Engineer: The site on this bacterial MIP18 family-like domain-containing protein mixes acidic side chains with exposed methionines, prolines and leucines. How does a nanobody cover the greasy parts while accommodating charges that prefer water?

The target sequence is: MTTEKQGAGSNPRVLDALRQVVDPELGINIVDLGLVYDSDVRDGLVHVRMTMTTPACPMEELLMEMVHSAILRELPEARSVDVDLVWDPAWNPEMMSPAAKAQLGRT

The starting nanobody is: QVQLVESGGGLVQAGGSLRLSCAASGFTGIIIASAWYRQAPGKQRELVAAIDSIGNTFYADFVKGRFTISRGNAKNTVYLQMNSLSVEDTAVYYCATEAKDEYGEHGRYWGQGTQVTVSS

A model of the two together, with the target as the first chain:
Amino acid sequence: MTTEKQGAGSNPRVLDALRQVVDPELGINIVDLGLVYDSDVRDGLVHVRMTMTTPACPMEELLMEMVHSAILRELPEARSVDVDLVWDPAWNPEMMSPAAKAQLGRT
Amino acid sequence: QVQLVESGGGLVQAGGSLRLSCAASGFTGIIIASAWYRQAPGKQRELVAAIDSIGNTFYADFVKGRFTISRGNAKNTVYLQMNSLSVEDTAVYYCATEAKDEYGEHGRYWGQGTQVTVSS
């Protein structure tokens, strides 16, 4: 039916773990950059949907590996971690938190 | 020609320490990040530690507290200080570097690896 506006399962512990992951080019954590679209935990199964600032980013593999490791560090009870890289919706700078925008000189 | 050369591996007793080095040459642009990976026989390669160009560090969950990644003064050398080693740390250790050339083109470069063997 319709829509969709939700979908946004957010798990605070997963988000806290992901705030430890810093984009090496921008120097801002991936949560504040608006790169994390969903974070969900069910029965020890962790699922994250995230994106990159650009599809041609060569740091994609490093960031995905950092995300996986950060989740296991914060949630050692997790039985599996599945991190999906998605491109829809495409990321844009307005997805950044106010703190990240201020850090990059945007308002 | 970009080259990464690892050194410092070898045989060490459990509880011992090793310091790995990765020297990069042939870069004409900017190093964005450097990382250490490891691969044990029959296992997938896994991230150990990473450091970005302004010094932020990241460590895998199995490493916290035992290893330290750092960058040399010239910034073309990256180190991994490994303390309190155990047999589970036995692997080939690889360095990788993410770099951007003067035209903004990104590349990821790998070394050939250095063996670390921890005996009990």

Analyst: In the starting model, the nanobody's CDR1 and CDR3 loops meet the target around Pro24, Glu25 and Met59. Its framework and part of CDR2 follow the target's helical surface from Glu61 to Arg73. Numbering runs sequentially along each chain, without an antibody scheme. Every structure and binding outcome here is a prediction, with no experimental measurement behind it.

Engineer: The first round pairs N56M in CDR2 with K100S in CDR3. What happens?

Analyst: Predicted binding is weaker. Binder Asn56 only grazes target Val22, whereas Lys100 forms a salt bridge with target Glu25. Losing that charge pair is a plausible cause, but the variant has no reliable pose and the substitutions are not separated.

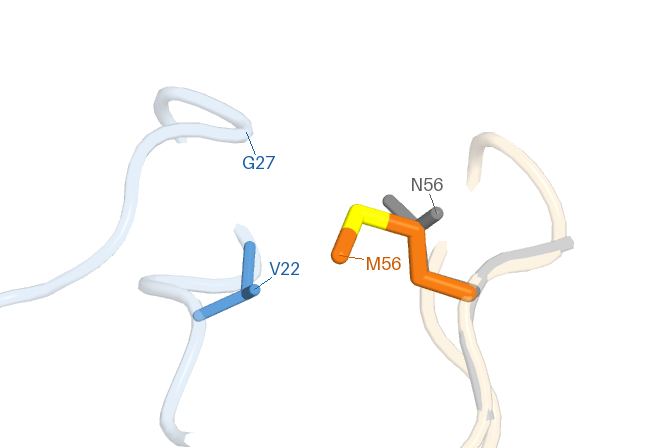
N56M overlaid on the baseline pose near target Val22 and Gly27, with the old side chain gray, the new one orange and target residues blue. The close-ups each come from a single predicted structure, whose polar contacts are dashed; the text goes by what most predictions agree on, which may be fewer bonds.

Engineer: What about K100R alone?

Analyst: It is predicted to be harmless, with no gain. Arginine keeps the positive charge and the salt bridge to target Glu25. The starting design remains the baseline.

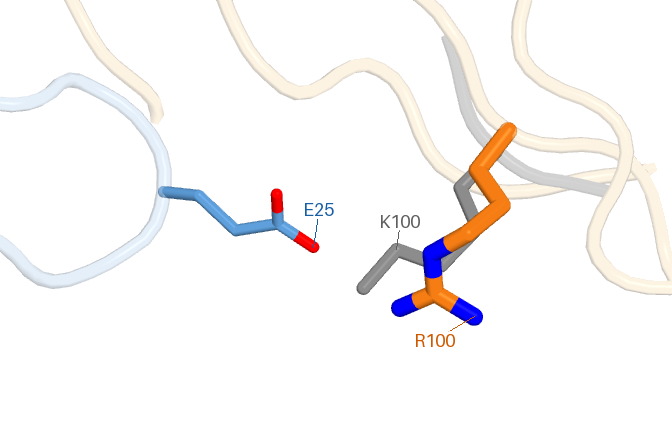
K100R beside target Glu25.

Engineer: And A50P in CDR2 with R108F in CDR3?

Analyst: The pair ranks lower. Binder Arg108 forms salt bridges with target Glu61 and Glu65, which phenylalanine cannot do. Binder Ala50 just brushes target Leu62, and proline might strain the backbone there. Without a dependable pose, either explanation is an inference.

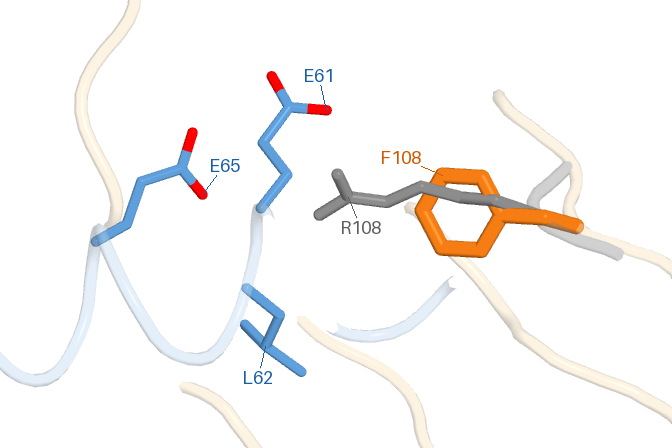
R108F overlaid on the baseline pose near target Glu61, Leu62 and Glu65.

Engineer: How does I32Y in CDR1 fare alongside K100H?

Analyst: The calculation disfavors them. Binder Ile32 nestles against target Pro24, Glu25 and Met59, where tyrosine may be too bulky. Histidine, usually neutral, is also a doubtful replacement for lysine opposite Glu25. The variant's placement is uncertain, so neither can be singled out.

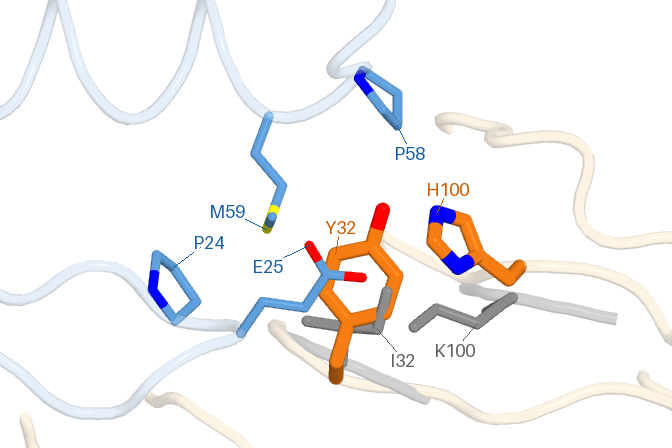
I32Y and K100H overlaid on the baseline pose near target Pro24, Glu25, Pro58 and Met59.

Engineer: What does R108E do?

Analyst: It is predicted to be harmful. An acid replaces the arginine that pairs with target Glu61 and Glu65. No trustworthy pose emerges, but attraction probably gives way to repulsion.

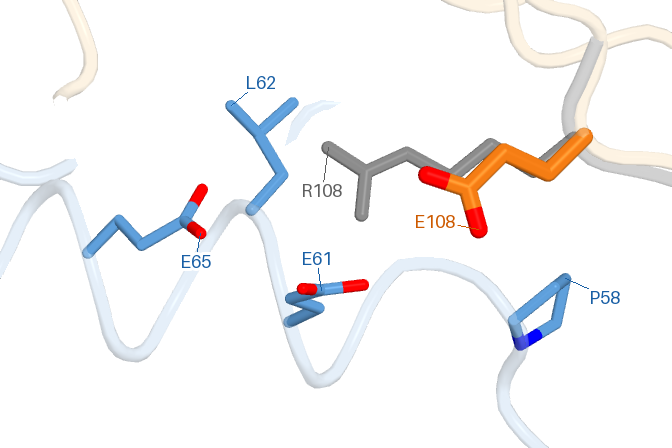
R108E overlaid on the baseline pose near target Glu61 and Glu65.

Engineer: Next come I54L in CDR2 and E98Y in CDR3. How do they rank?

Analyst: Far higher, and they become the baseline. Binder Glu98 rests only on target Met59, while Tyr98 spreads across Pro58, Met59 and Leu62. An aromatic ring plausibly suits this nonpolar patch better than a carboxylate, which is costly to remove from water. Binder His106 also shifts its packing from target Pro58 to Glu25, Ala56 and Met59. Binder position 54 goes from no lasting contact to grazing target Gly27, so tyrosine looks the likelier contributor, although this round does not isolate it.

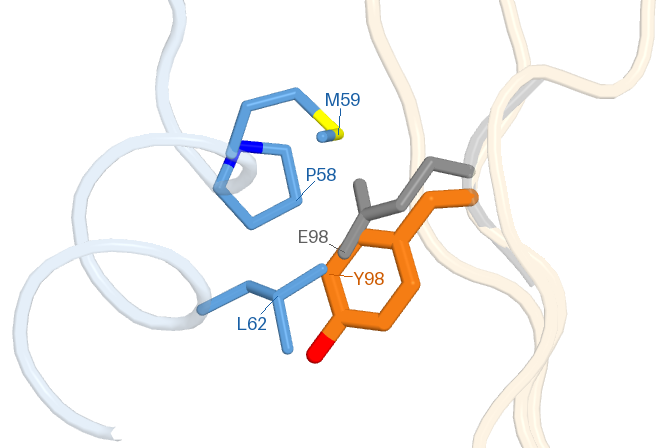
E98Y beside target Pro58, Met59 and Leu62.

Engineer: How does K100R behave on this baseline?

Analyst: The ranking is essentially unchanged. Either positive side chain pairs with target Glu25, and lysine stays.

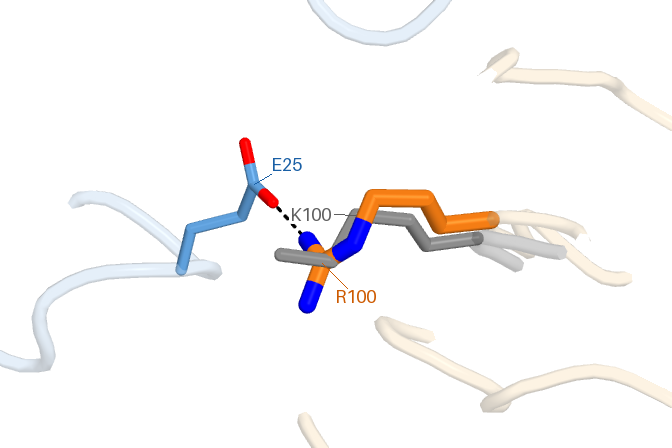
K100R next to target Glu25.

Engineer: What about F58W in CDR2?

Analyst: Predicted binding is much weaker. Binder Phe58 sits against target Met66, Ser69 and Ala70. Tryptophan keeps Met66 and reaches Val21, but leaves the other two. Although binder Leu54 settles onto target Gly27, framework Tyr37 and Asp61 lose their packing against target Glu65 and Arg73, respectively. The larger ring may disturb how the nanobody lies along the helix.

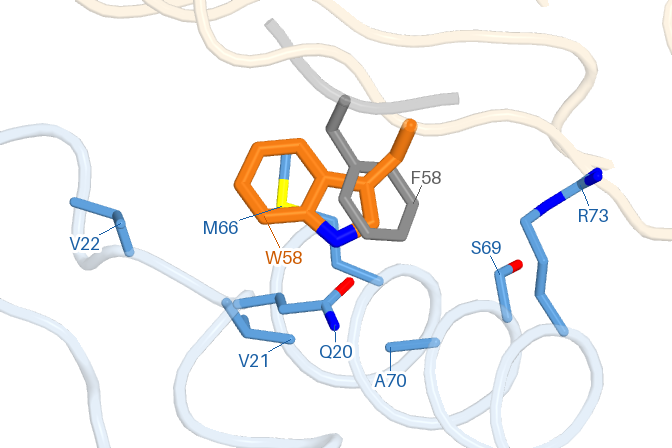
F58W among target Val21, Met66, Ser69 and Ala70.

Engineer: And I32K together with G107N in CDR3?

Analyst: That variant ranks lower. Binder Lys32 retains target Met59 but gives up Pro24 and Glu25, and binder Lys100 loses its salt bridge to Glu25. Position 107 skims target Pro58 before and after, so the contacts point more toward position 32.

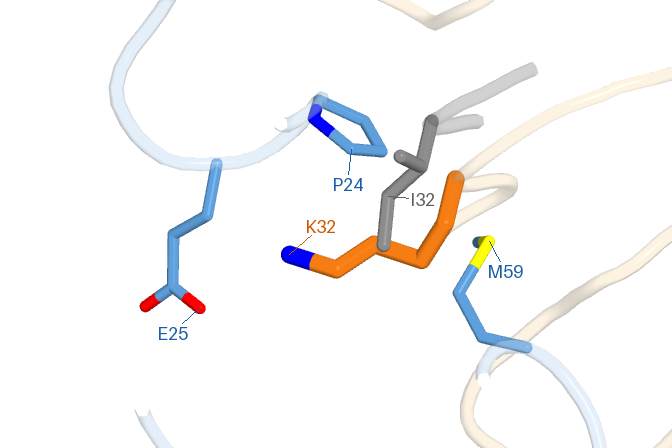
I32K beside target Pro24, Glu25 and Met59.

Engineer: What comes of D52S in CDR2?

Analyst: It is predicted to be helpful and joins the baseline. Serine touches target Pro24 just as aspartate does. Binder Asn56 now lies against target Val22, binder His106 trades packing on target Glu25 for Pro58, and binder Arg108 leaves Pro58. A small neutral side chain may be easier to accommodate against proline, especially on a target loop that carries its own acid.

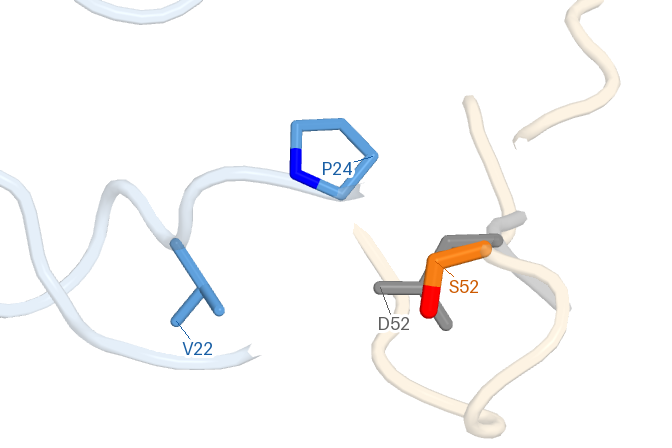
D52S beside target Val22 and Pro24.

Engineer: How about Y98N with G107D?

Analyst: The calculation strongly disfavors the pair. Binder Asn98 holds only target Met59, surrendering Pro58 and Leu62, while Asp107 loses glycine's faint touch on Pro58. Uncovering the nonpolar patch is the likelier cost.

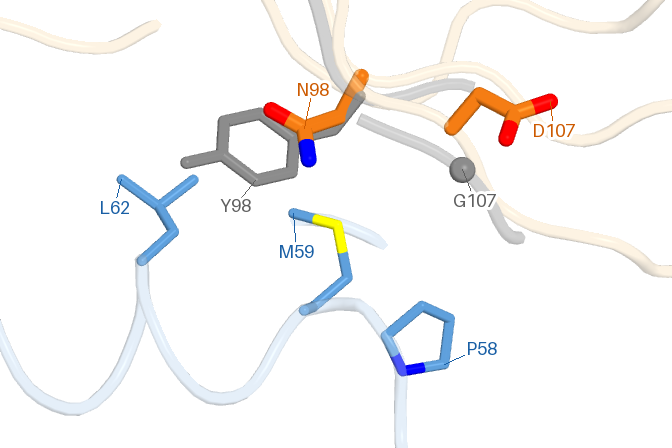
Y98N and G107D near target Pro58, Met59 and Leu62.

Engineer: And F58K with Y98F?

Analyst: They rank far lower, and the complex cannot be modelled with confidence. Lysine brings a charge to where binder Phe58 meets target Met66, Ser69 and Ala70. That seems more disruptive than removing the hydroxyl of binder Tyr98, but Y98F is never assessed alone.

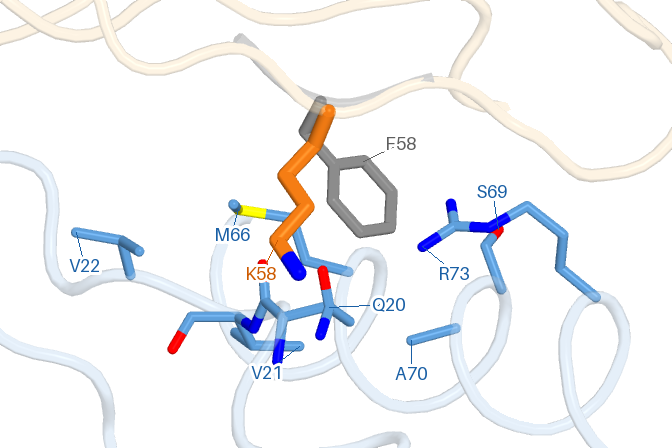
F58K overlaid on the baseline pose near target Met66, Ser69 and Ala70.

Engineer: This round combines H106Y and G107D in CDR3. What is the result?

Analyst: Predicted binding is stronger, and both enter the baseline. Binder His106 hydrogen-bonds to target Glu25 and leans on Cys57 and Pro58. Tyr106 keeps that bond while lying against Glu25, Ala56 and Met59, and binder Arg108 regains target Pro58. The longer aromatic side chain may combine polar and nonpolar contact more comfortably. Binder Asp107 only skims Pro58, as glycine does, but the gain belongs to the pair.

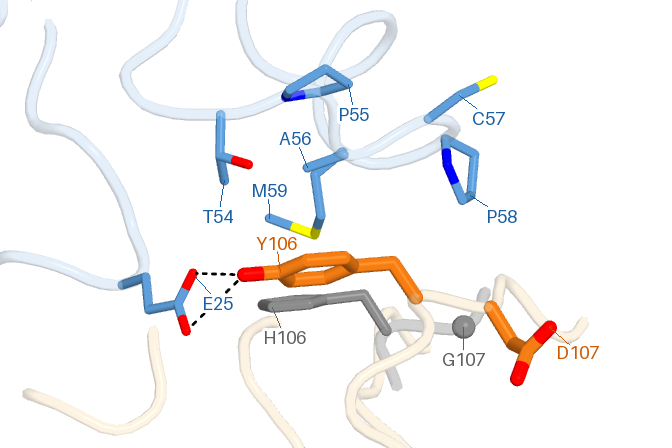
H106Y and G107D near target Glu25, Ala56, Cys57, Pro58 and Met59.

Engineer: What happens with F58I and Y98V?

Analyst: Together they are predicted to be harmful. Binder Ile58 loses target Ser69, and Val98 loses target Pro58 and Leu62. In the framework, Leu47 leaves target Leu62 and Asp61 loses its hydrogen bonding to target Ser69. New contacts, including a salt bridge from binder Arg108 to target Glu65, do not compensate. Both replacements are hydrophobic, which suggests that size and shape matter too.

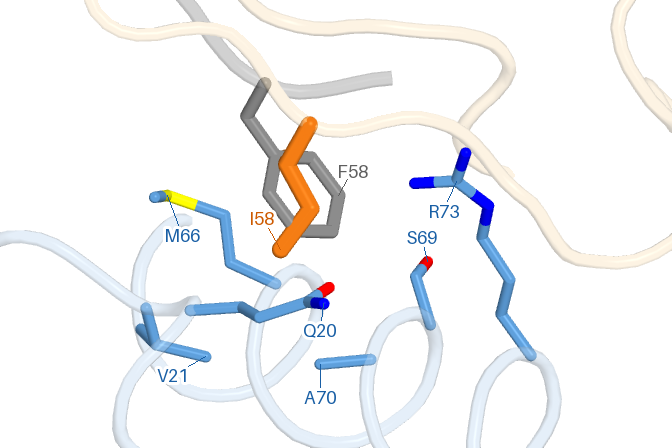
F58I beside target Met66, Ser69 and Ala70.

Engineer: And S52D with F58L?

Analyst: Predicted binding is far weaker, with no reliable pose. S52D undoes an earlier gain beside target Pro24, and leucine may fit target Met66, Ser69 and Ala70 less well than a flat phenyl ring. Their shares of the loss are unknown.

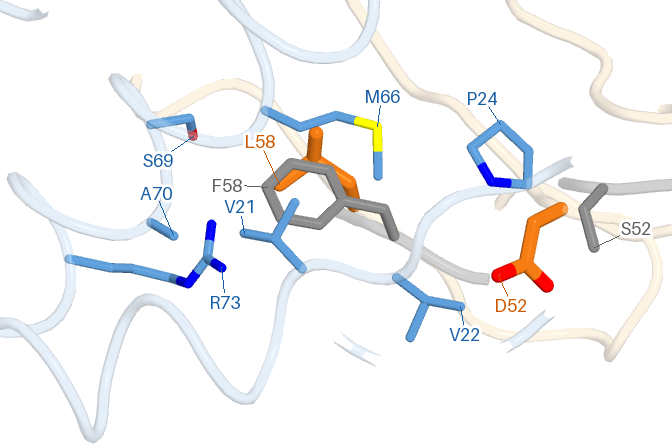
F58L and S52D overlaid on the baseline pose near target Pro24, Met66, Ser69 and Ala70.

Engineer: How do I32V and D107S compare?

Analyst: They rank about level with the baseline and are not carried forward. Binder Val32 preserves the contacts with target Pro24, Glu25 and Met59, so a smaller branched hydrophobe appears sufficient. Ser107, like aspartate, hardly reaches target Pro58.

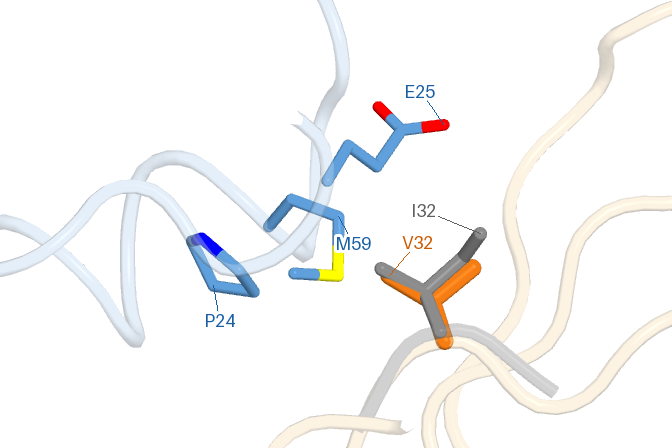
I32V beside target Pro24, Glu25 and Met59.

Engineer: What about I32S alone?

Analyst: The calculation disfavors it. Binder Ser32 gains a hydrogen bond to target Glu25 and keeps Met59, but loses the packing against Pro24 and Glu25. A bond that competes with water apparently cannot repay the lost nonpolar contact.

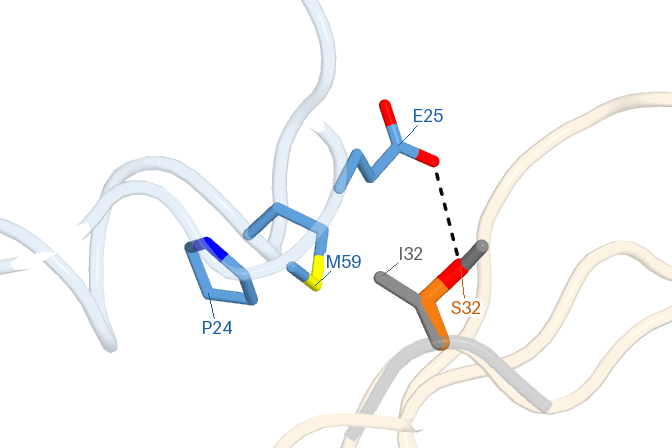
I32S near target Pro24, Glu25 and Met59.

Engineer: And I30S in CDR1 with D107S?

Analyst: The pair is predicted to be harmless, and the baseline stands. Binder position 30 has no persistent target contact with either side chain, and position 107 stays at the fringe of target Pro58, which probably explains the tolerance.

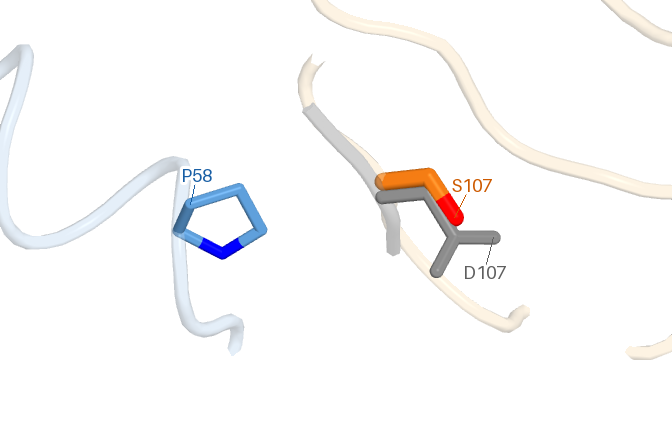
D107S beside target Pro58.

Engineer: What does Y98D do?

Analyst: It ranks far lower. Binder Asp98 keeps target Met59 but loses Pro58 and Leu62. This single substitution isolates the position and supports the inference that a broad ring suits the patch much better than a short acid.

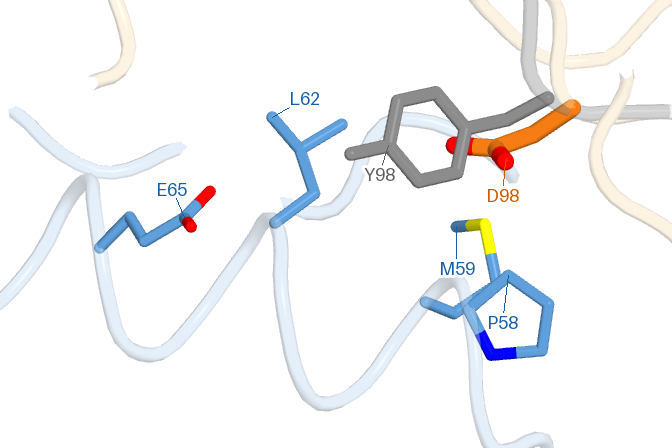
Y98D near target Pro58, Met59, Leu62 and Glu65.

Engineer: Which design ranks highest overall?

Analyst: The one carrying D52S, I54L, E98Y, H106Y and G107D. It ranks far above the start, and its interface is predicted with confidence.

Its sequence is: QVQLVESGGGLVQAGGSLRLSCAASGFTGIIIASAWYRQAPGKQRELVAAISSLGNTFYADFVKGRFTISRGNAKNTVYLQMNSLSVEDTAVYYCATYAKDEYGEYDRYWGQGTQVTVSS

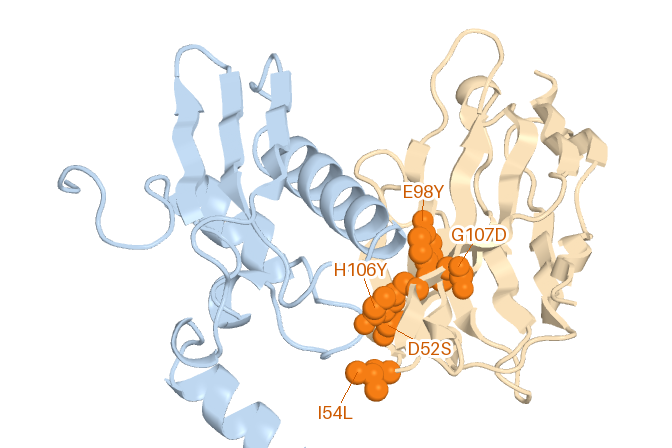
The whole final complex, with the target pale blue, the binder pale orange and side chains that differ from the start as orange spheres.

Engineer: So what does this target want from a binder?

Analyst: The predictions favor well-fitted aromatic rings: Tyr98 across target Pro58, Met59 and Leu62, and Phe58 against target Met66, Ser69 and Ala70. Around target Pro24 and Glu25, they favor isoleucine or valine at binder position 32, serine over aspartate at 52, and lysine or arginine at 100. Binder Tyr106, favored together with Asp107, adds packing while keeping a hydrogen bond to Glu25. Binder Arg108 supplies a positive charge opposite target Glu61, and binder Tyr37, Leu47, Tyr59 and Asp61 line the helical surface, though those four are never varied.

The calculation disfavors acids at binder positions 98 and 108, serine at 32 and tryptophan at 58. Variants that remove the ring at 58 or 98 also rank lower. Positions 30 and 107 appear more forgiving, since both accept serine with little change in predicted binding.